# Reading a minibinder's interface with LolB

Target, the bacterial outer-membrane lipoprotein LolB: MSVRVESDRAETPPQAFAAGFELTGNAQTGELTLYTPLGTTAAALSWSAQTALMRTNGDVRSFASLDALIEQAVGTEIPVAALFAWLAGDDMRAAGWSADLSQRADGRLTARRTEPPPITELRLVLEK

Starting binder, 63 residues: SFEEAAELFIRLLIAVAIALLRRSSKGGNVHFRFRDEREFESEEDRRRFEEAFRRAAERLARQ

Modelled complex:
Amino acid sequence: MSVRVESDRAETPPQAFAAGFELTGNAQTGELTLYTPLGTTAAALSWSAQTALMRTNGDVRSFASLDALIEQAVGTEIPVAALFAWLAGDDMRAAGWSADLSQRADGRLTARRTEPPPITELRLVLEK
Amino acid sequence: SFEEAAELFIRLLIAVAIALLRRSSKGGNVHFRFRDEREFESEEDRRRFEEAFRRAAERLARQ
């Protein structure tokens, strides 16, 4: 997965980011690890039916549930429901976002957020 | 700022992972491993991104 962030400001050049993750389990119990480009752990998320944890650099924060963790970590600016729909091939509308589903058969999804600035492009390639 | 872009990236990464979890976890467990190994144009850019990514993850945990 990669993300490119374009800048509207002359002083800020375009930024491109790439990182990995490992996701195991299910919605009731599982683990998500976010890796830096160097392969070290930047954050480790884990959840069970009754609690969710986020670990970063020795700090641990607990949440009442995975949903509470998601709300804190993702916020409302990222359309998780739309991402879910786009991955399923449904061209769901999300304010300020557009999705290119034309390459879905090849396992490719491109989405752009044009509002609010800066313009952000997400490119996802699925291998299964 | 660079840090703001890194934070947005982390939020997107988490959001994509959660969307995948929800799509694939119908009555079973899932395992996804996704690595995107990208060559940075310079070692300085790699180091800046590494630090920014780590700091952004810490900020999200503390909000």

The binder's first helix lies along a hydrophobic LolB surface that includes Phe21, Leu34, Val74, Ile78 and Phe84. Its short strand pairs with LolB's strand at Phe21 and Leu23, and its second helix runs past LolB's Thr36, Ala42 and Thr56.

All structures and outcomes here are computed, not measured in an assay. Each design is built on and compared with the template, the best binder so far.

## Design 1: A61V

Binder Ala61, ending the second helix, touches LolB's Met54, Thr56 and Arg61. Does A61V weaken or strengthen binding?

Prediction: Neither; it's steady. Valine also reaches LolB's Asp59 and Val60, but extra contact brings no clear gain. The starting binder remains the template.

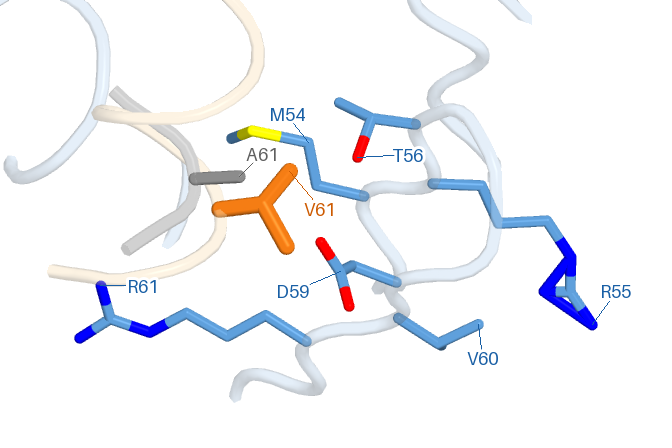
A61V beside LolB's Met54, Thr56 and Val60, with the old side chain gray, the new one orange and target residues blue. These views use one predicted model apiece and draw its polar contacts as dashes; the discussion ignores those that don't recur across predictions.

## Design 2: R23Q

Binder Arg23, in the first helix, rests against LolB's Phe84, Leu87 and Ala88. Does the R23Q variant hold on as well as before?

Prediction: Yes, just as well. Glutamine keeps those neighbors and hydrogen-bonds to Leu87's backbone, so the charge seems dispensable. The template stays.

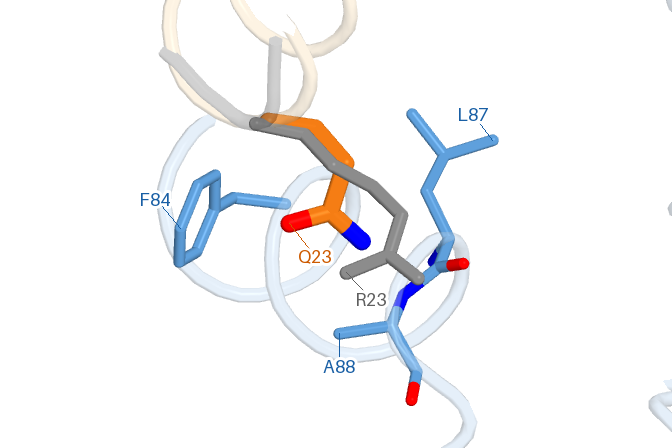
R23Q beside LolB's Phe84, Leu87 and Ala88.

## Design 3: R46Y/E50S

In the binder's second helix, Arg46 touches LolB's Leu38, while Glu50 hydrogen-bonds to LolB's Thr36 and Thr40. After R46Y/E50S, does the binder attach better?

Prediction: No, about as before. Tyrosine adds LolB's Pro37 and serine bonds to Leu38's backbone, perhaps offsetting the lost threonine bonds. Neither is kept.

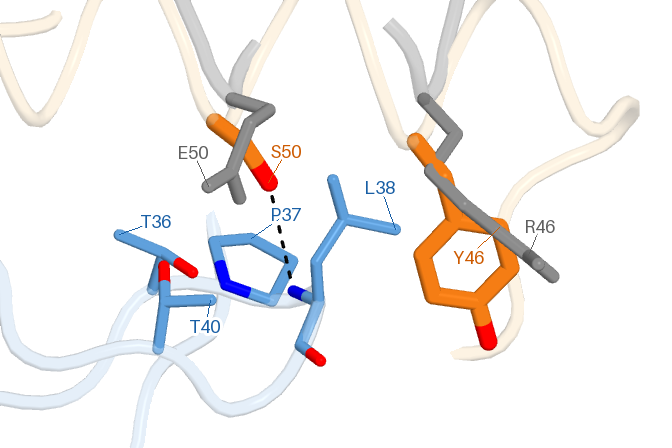
R46Y/E50S beside LolB's Thr36, Pro37, Leu38 and Thr40.

## Design 4: A15G

Binder Ala15, in the first helix, sits against LolB's Val74 and Ile78. Does A15G weaken or strengthen binding?

Prediction: Neither. Glycine only grazes them, but binder Arg11 gains hydrogen bonds to LolB's backbone, possibly compensating. Alanine stays.

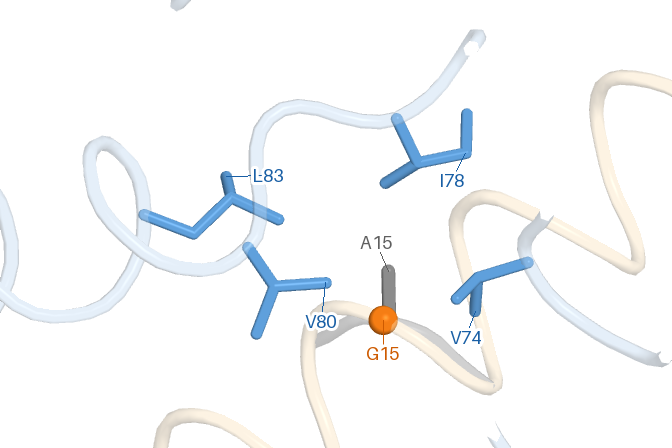
A15G beside LolB's Val74 and Ile78.

## Design 5: F32Y/R46S

Binder Phe32 pairs with and leans on LolB's Leu23, while binder Arg46 touches LolB's Leu38. Does the F32Y/R46S variant hold on as well?

Prediction: Yes, just as well. Tyrosine preserves the pairing, and serine makes no lasting contact, suggesting Arg46 contributes little. The template stays.

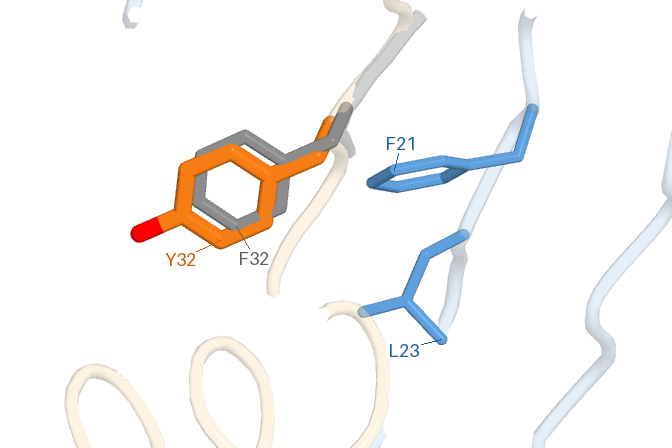
F32Y beside LolB's Phe21 and Leu23.

## Design 6: L20K/E50F

Binder Leu20, in the first helix, meets LolB's Phe21 and Leu87; binder Glu50 bonds to LolB's Thr36 and Thr40. After L20K/E50F, does the binder attach better?

Prediction: No, far less well, and the pair is dropped. No reliable bound arrangement emerges. Burying lysine's charge among hydrophobic groups is a likely cost, though the phenylalanine may share the blame.

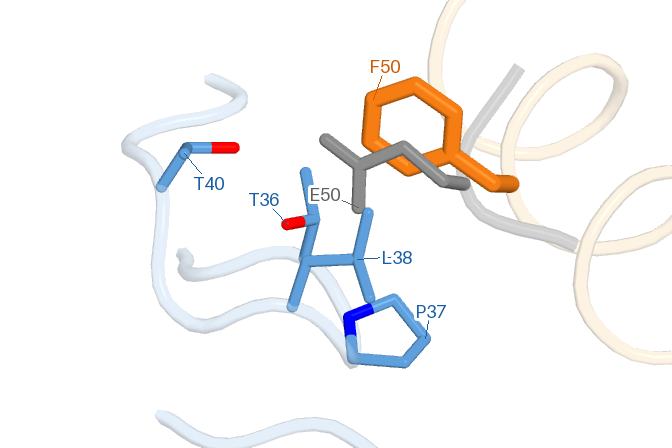
E50F beside LolB's Thr36, Leu38 and Thr40.

## Design 7: R38A

Binder Arg38, in the loop after the strand, touches LolB's Ala18. Does R38A weaken or strengthen binding?

Prediction: Neither; it's steady. Alanine hardly reaches Ala18, so that contact appears minor. The template stays.

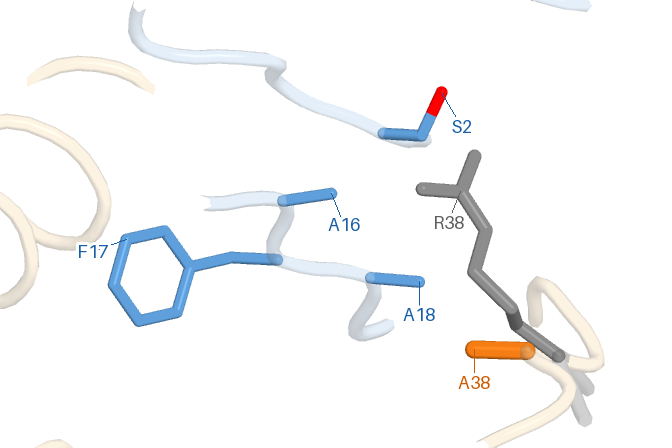
R38A near LolB's Phe17 and Ala18.

## Design 8: L21I/F34L

Binder Leu21, in the first helix, touches LolB's Leu23, Asn26, Ala27 and Trp47; binder Phe34, in the strand, pairs with LolB's Phe21. Does the L21I/F34L variant hold on as well?

Prediction: Yes, just as well. Isoleucine trades LolB's Ala27 and Trp47 for Gly25, while leucine adds LolB's Met1 and Leu124. Keeping both positions hydrophobic may suffice. Neither is kept.

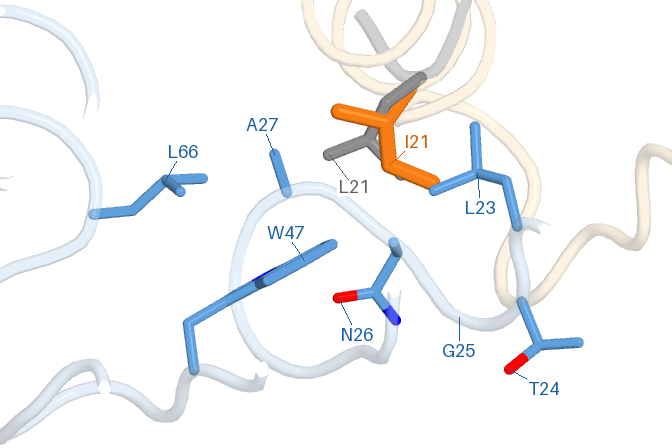
L21I beside LolB's Leu23, Asn26 and Trp47.

## Design 9: F53R

Binder Phe53, in the second helix, nestles among LolB's Ala19, Tyr35, Thr36 and Ala42. After F53R, does the binder attach better?

Prediction: No, far less well. The complex can no longer be modelled with confidence. This uncharged patch probably suits a ring and offers arginine's charge no partner. Phenylalanine stays.

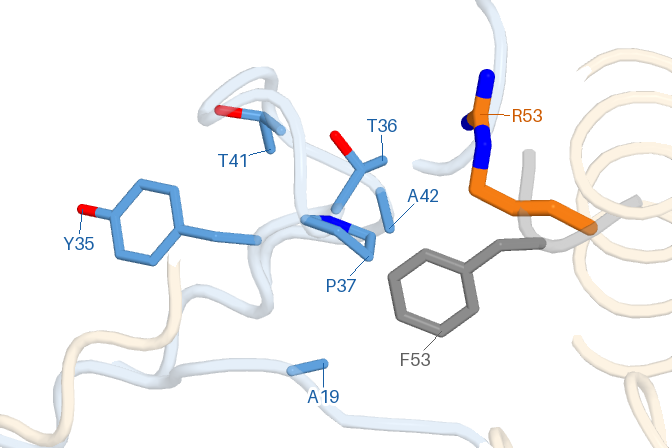
F53R beside LolB's Ala19, Tyr35, Thr36 and Ala42.

## Design 10: D36A/E50H

Binder Asp36, just past the strand, touches LolB's Ala18; binder Glu50 bonds to LolB's Thr36 and Thr40. Does D36A/E50H weaken or strengthen binding?

Prediction: It strengthens binding greatly, and this becomes the template. Ala36 pairs its backbone with LolB's Ala19 and touches LolB's Leu122, as binder Phe9 and Leu12 now do. His50 lies against LolB's Phe17 and Pro37. Removing acidic groups may ease packing on these nonpolar surfaces, but neither substitution is tested alone.

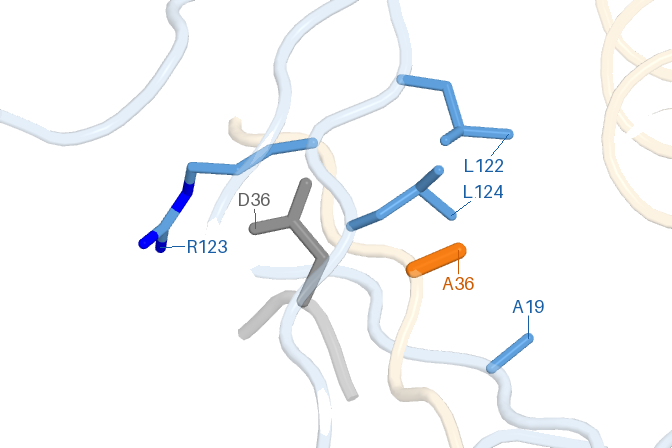
D36A beside LolB's Ala19 and Leu122, with the old binder laid onto the new pose.

## Design 11: F34E/A36E

Binder Phe34 now touches LolB's Phe21, Leu124, Val125 and Leu126, while binder Ala36 pairs with LolB's Ala19. Does the F34E/A36E variant hold on as well?

Prediction: No, it holds on less well. Glu34 still pairs with Phe21 but loses the patch from Leu124 to Leu126, and Glu36 loses its backbone pairing. Acidic side chains probably suit this nonpolar stretch poorly. Both are dropped.

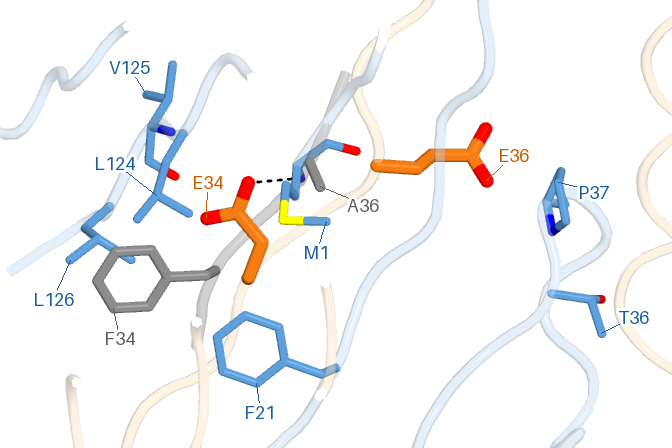
F34E/A36E near LolB's Met1, Phe21, Pro37 and Leu124.

## Design 12: F40V/E58D

Binder Phe40, in the loop, covers LolB's Phe17 and pairs with LolB's Gln15. Binder Glu58, in the second helix, bonds through its backbone to LolB's Thr56. After F40V/E58D, does the binder attach better?

Prediction: No, far less well. Aspartate still bonds to Thr56, but valine has no stable contact. Lost aromatic packing is a plausible cause, though the substitutions are not separated. The template stays.

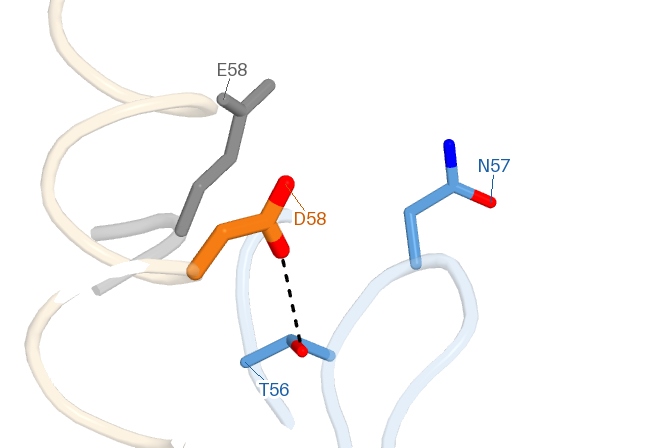
E58D beside LolB's Thr56 and Asn57.

## Design 13: F34A/A61V

Binder Phe34 spans LolB's Phe21 and Leu124 to Leu126; binder Ala61 touches LolB's Thr56. Does F34A/A61V weaken or strengthen binding?

Prediction: It strengthens binding, and this becomes the template. Ala34 retains only Phe21, pairing included, while Val61 adds LolB's Met54, Asp59 and Val60. Binder Phe9 gains LolB's Met1, so a smaller residue 34 may let the interface resettle. A61V alone was neutral on the earlier template, which cannot settle the credit here.

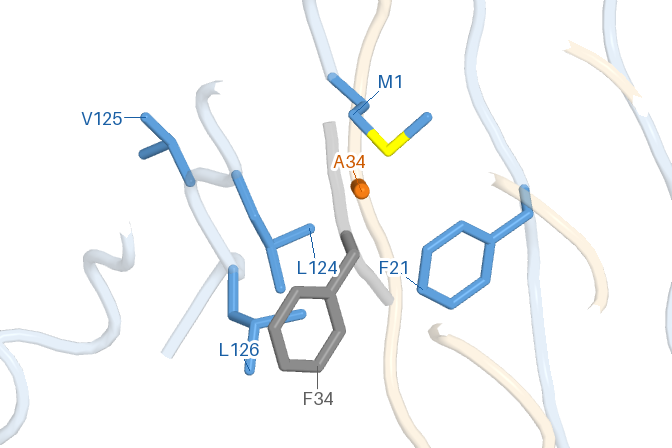
F34A near LolB's Met1, Phe21 and Leu124.

## Design 14: F2S

Binder Phe2, at the start of the first helix, touches LolB's Phe17. Does the F2S variant hold on as well?

Prediction: Yes, and even better; this becomes the template. Serine makes no persistent contact, so the contacts do not explain the gain. A polar residue may simply suit a helix end.

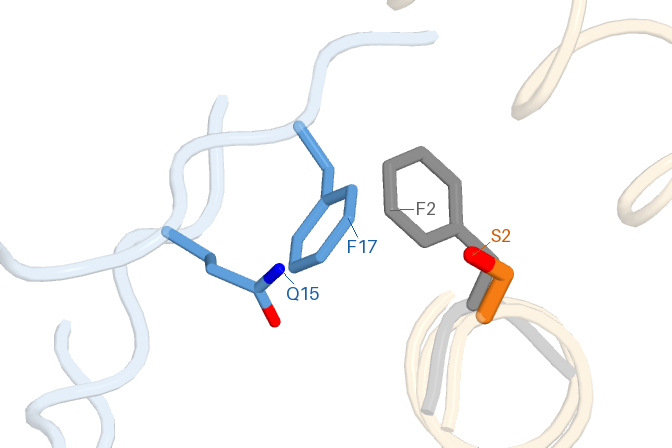
F2S near LolB's Gln15 and Phe17.

## Design 15: A5R/F32I

Binder Ala5, in the first helix, touches LolB's Phe17; binder Phe32 lies on LolB's Leu23 and Leu126. After A5R/F32I, does the binder attach better?

Prediction: No, it attaches less well. Arginine leaves Phe17 for LolB's Val5, and isoleucine keeps the strand pairing but exchanges Leu126 for LolB's Phe21. Either loss could matter. Both are dropped.

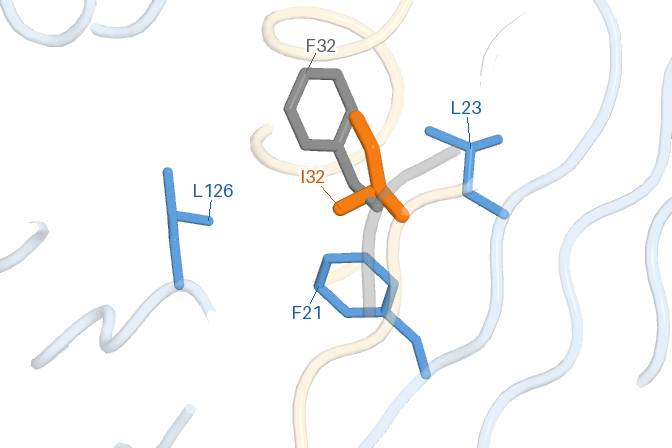
F32I beside LolB's Phe21, Leu23 and Leu126.

## Design 16: R62I

Binder Arg62, near the C-terminus, forms a salt bridge with LolB's Asp59. Does R62I weaken or strengthen binding?

Prediction: Neither; it's steady. Isoleucine only brushes Asp59. The bridge may be worth little because water competes for charges at an interface's rim. Arginine stays.

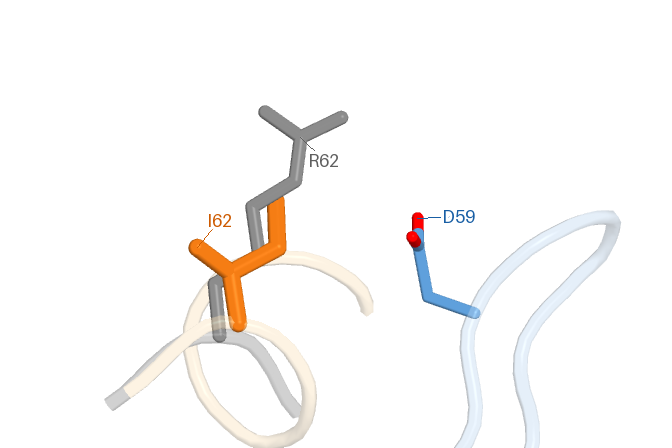
R62I near LolB's Asp59.

## Design 17: G28E/F32I

Binder Gly28, in the loop before the strand, skims LolB's Gly25 and Asn26; binder Phe32 lies on LolB's Leu23 and Leu126. Does the G28E/F32I variant hold on as well?

Prediction: No, it holds on less well. Glutamate gains no contact, and isoleucine again loses Leu126. The recurrence suggests the ring's reach matters, though F32I is never tested alone and losing glycine could strain the loop. The template stays.

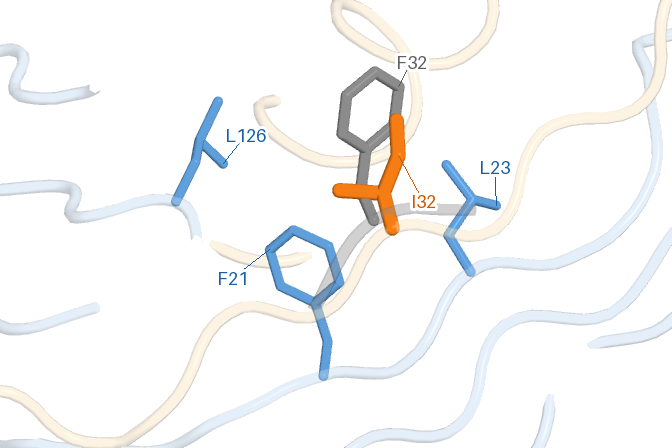
F32I near LolB's Leu23 and Leu126.

## Design 18: V16M/R38I

Binder Val16, in the first helix, fits against LolB's Phe21, Leu83 and Leu124; binder Arg38 now has no regular partner. After V16M/R38I, does the binder attach better?

Prediction: No, it attaches less well. Methionine exchanges Phe21 for LolB's Leu109, while isoleucine touches LolB's Val3 and pairs with LolB's Phe17. Binder Ala5 and Phe9 lose contacts, so either substitution may be displacing the helix. Both are dropped.

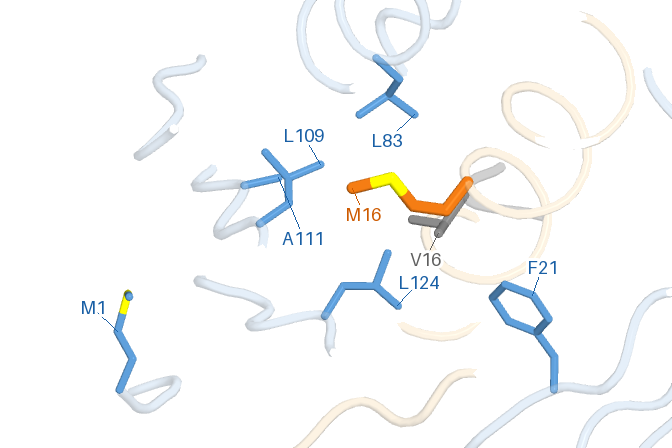
V16M among LolB's Phe21, Leu83, Leu109 and Leu124.

## What LolB wants from a binder

The best binder is design 14, carrying F2S/F34A/D36A/E50H/A61V. It is predicted to bind far better than the start, with a confidently modelled interface.

Final sequence: SSEEAAELFIRLLIAVAIALLRRSSKGGNVHFRARAEREFESEEDRRRFHEAFRRAAERLVRQ

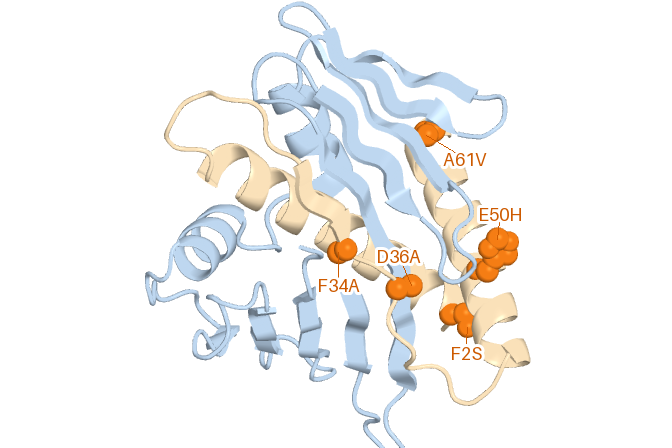
The whole final complex, with LolB pale blue, the binder pale orange and side chains that differ from the start as orange spheres.

The predictions favor a hydrophobic face on the binder's first helix, including Phe9, Leu13, Val16, Leu20 and Leu21, and a strand paired with LolB's Phe21 and Leu23. They favor keeping binder Phe53 against LolB's Ala19 and Ala42 and, less certainly, aromatic rings at binder positions 32 and 40.

They also favor serine at binder position 2, and alanines at 34 and 36 accompanied by His50 and Val61, although those gains come only in pairs. Binder positions 23, 46 and 62 tolerate losing their charge.

The clearest thing to avoid is a charge facing nonpolar target surface, as with arginine at binder position 53 and probably lysine at 20 or glutamates at 34 and 36. Added bulk and extra contacts do not by themselves improve predicted binding.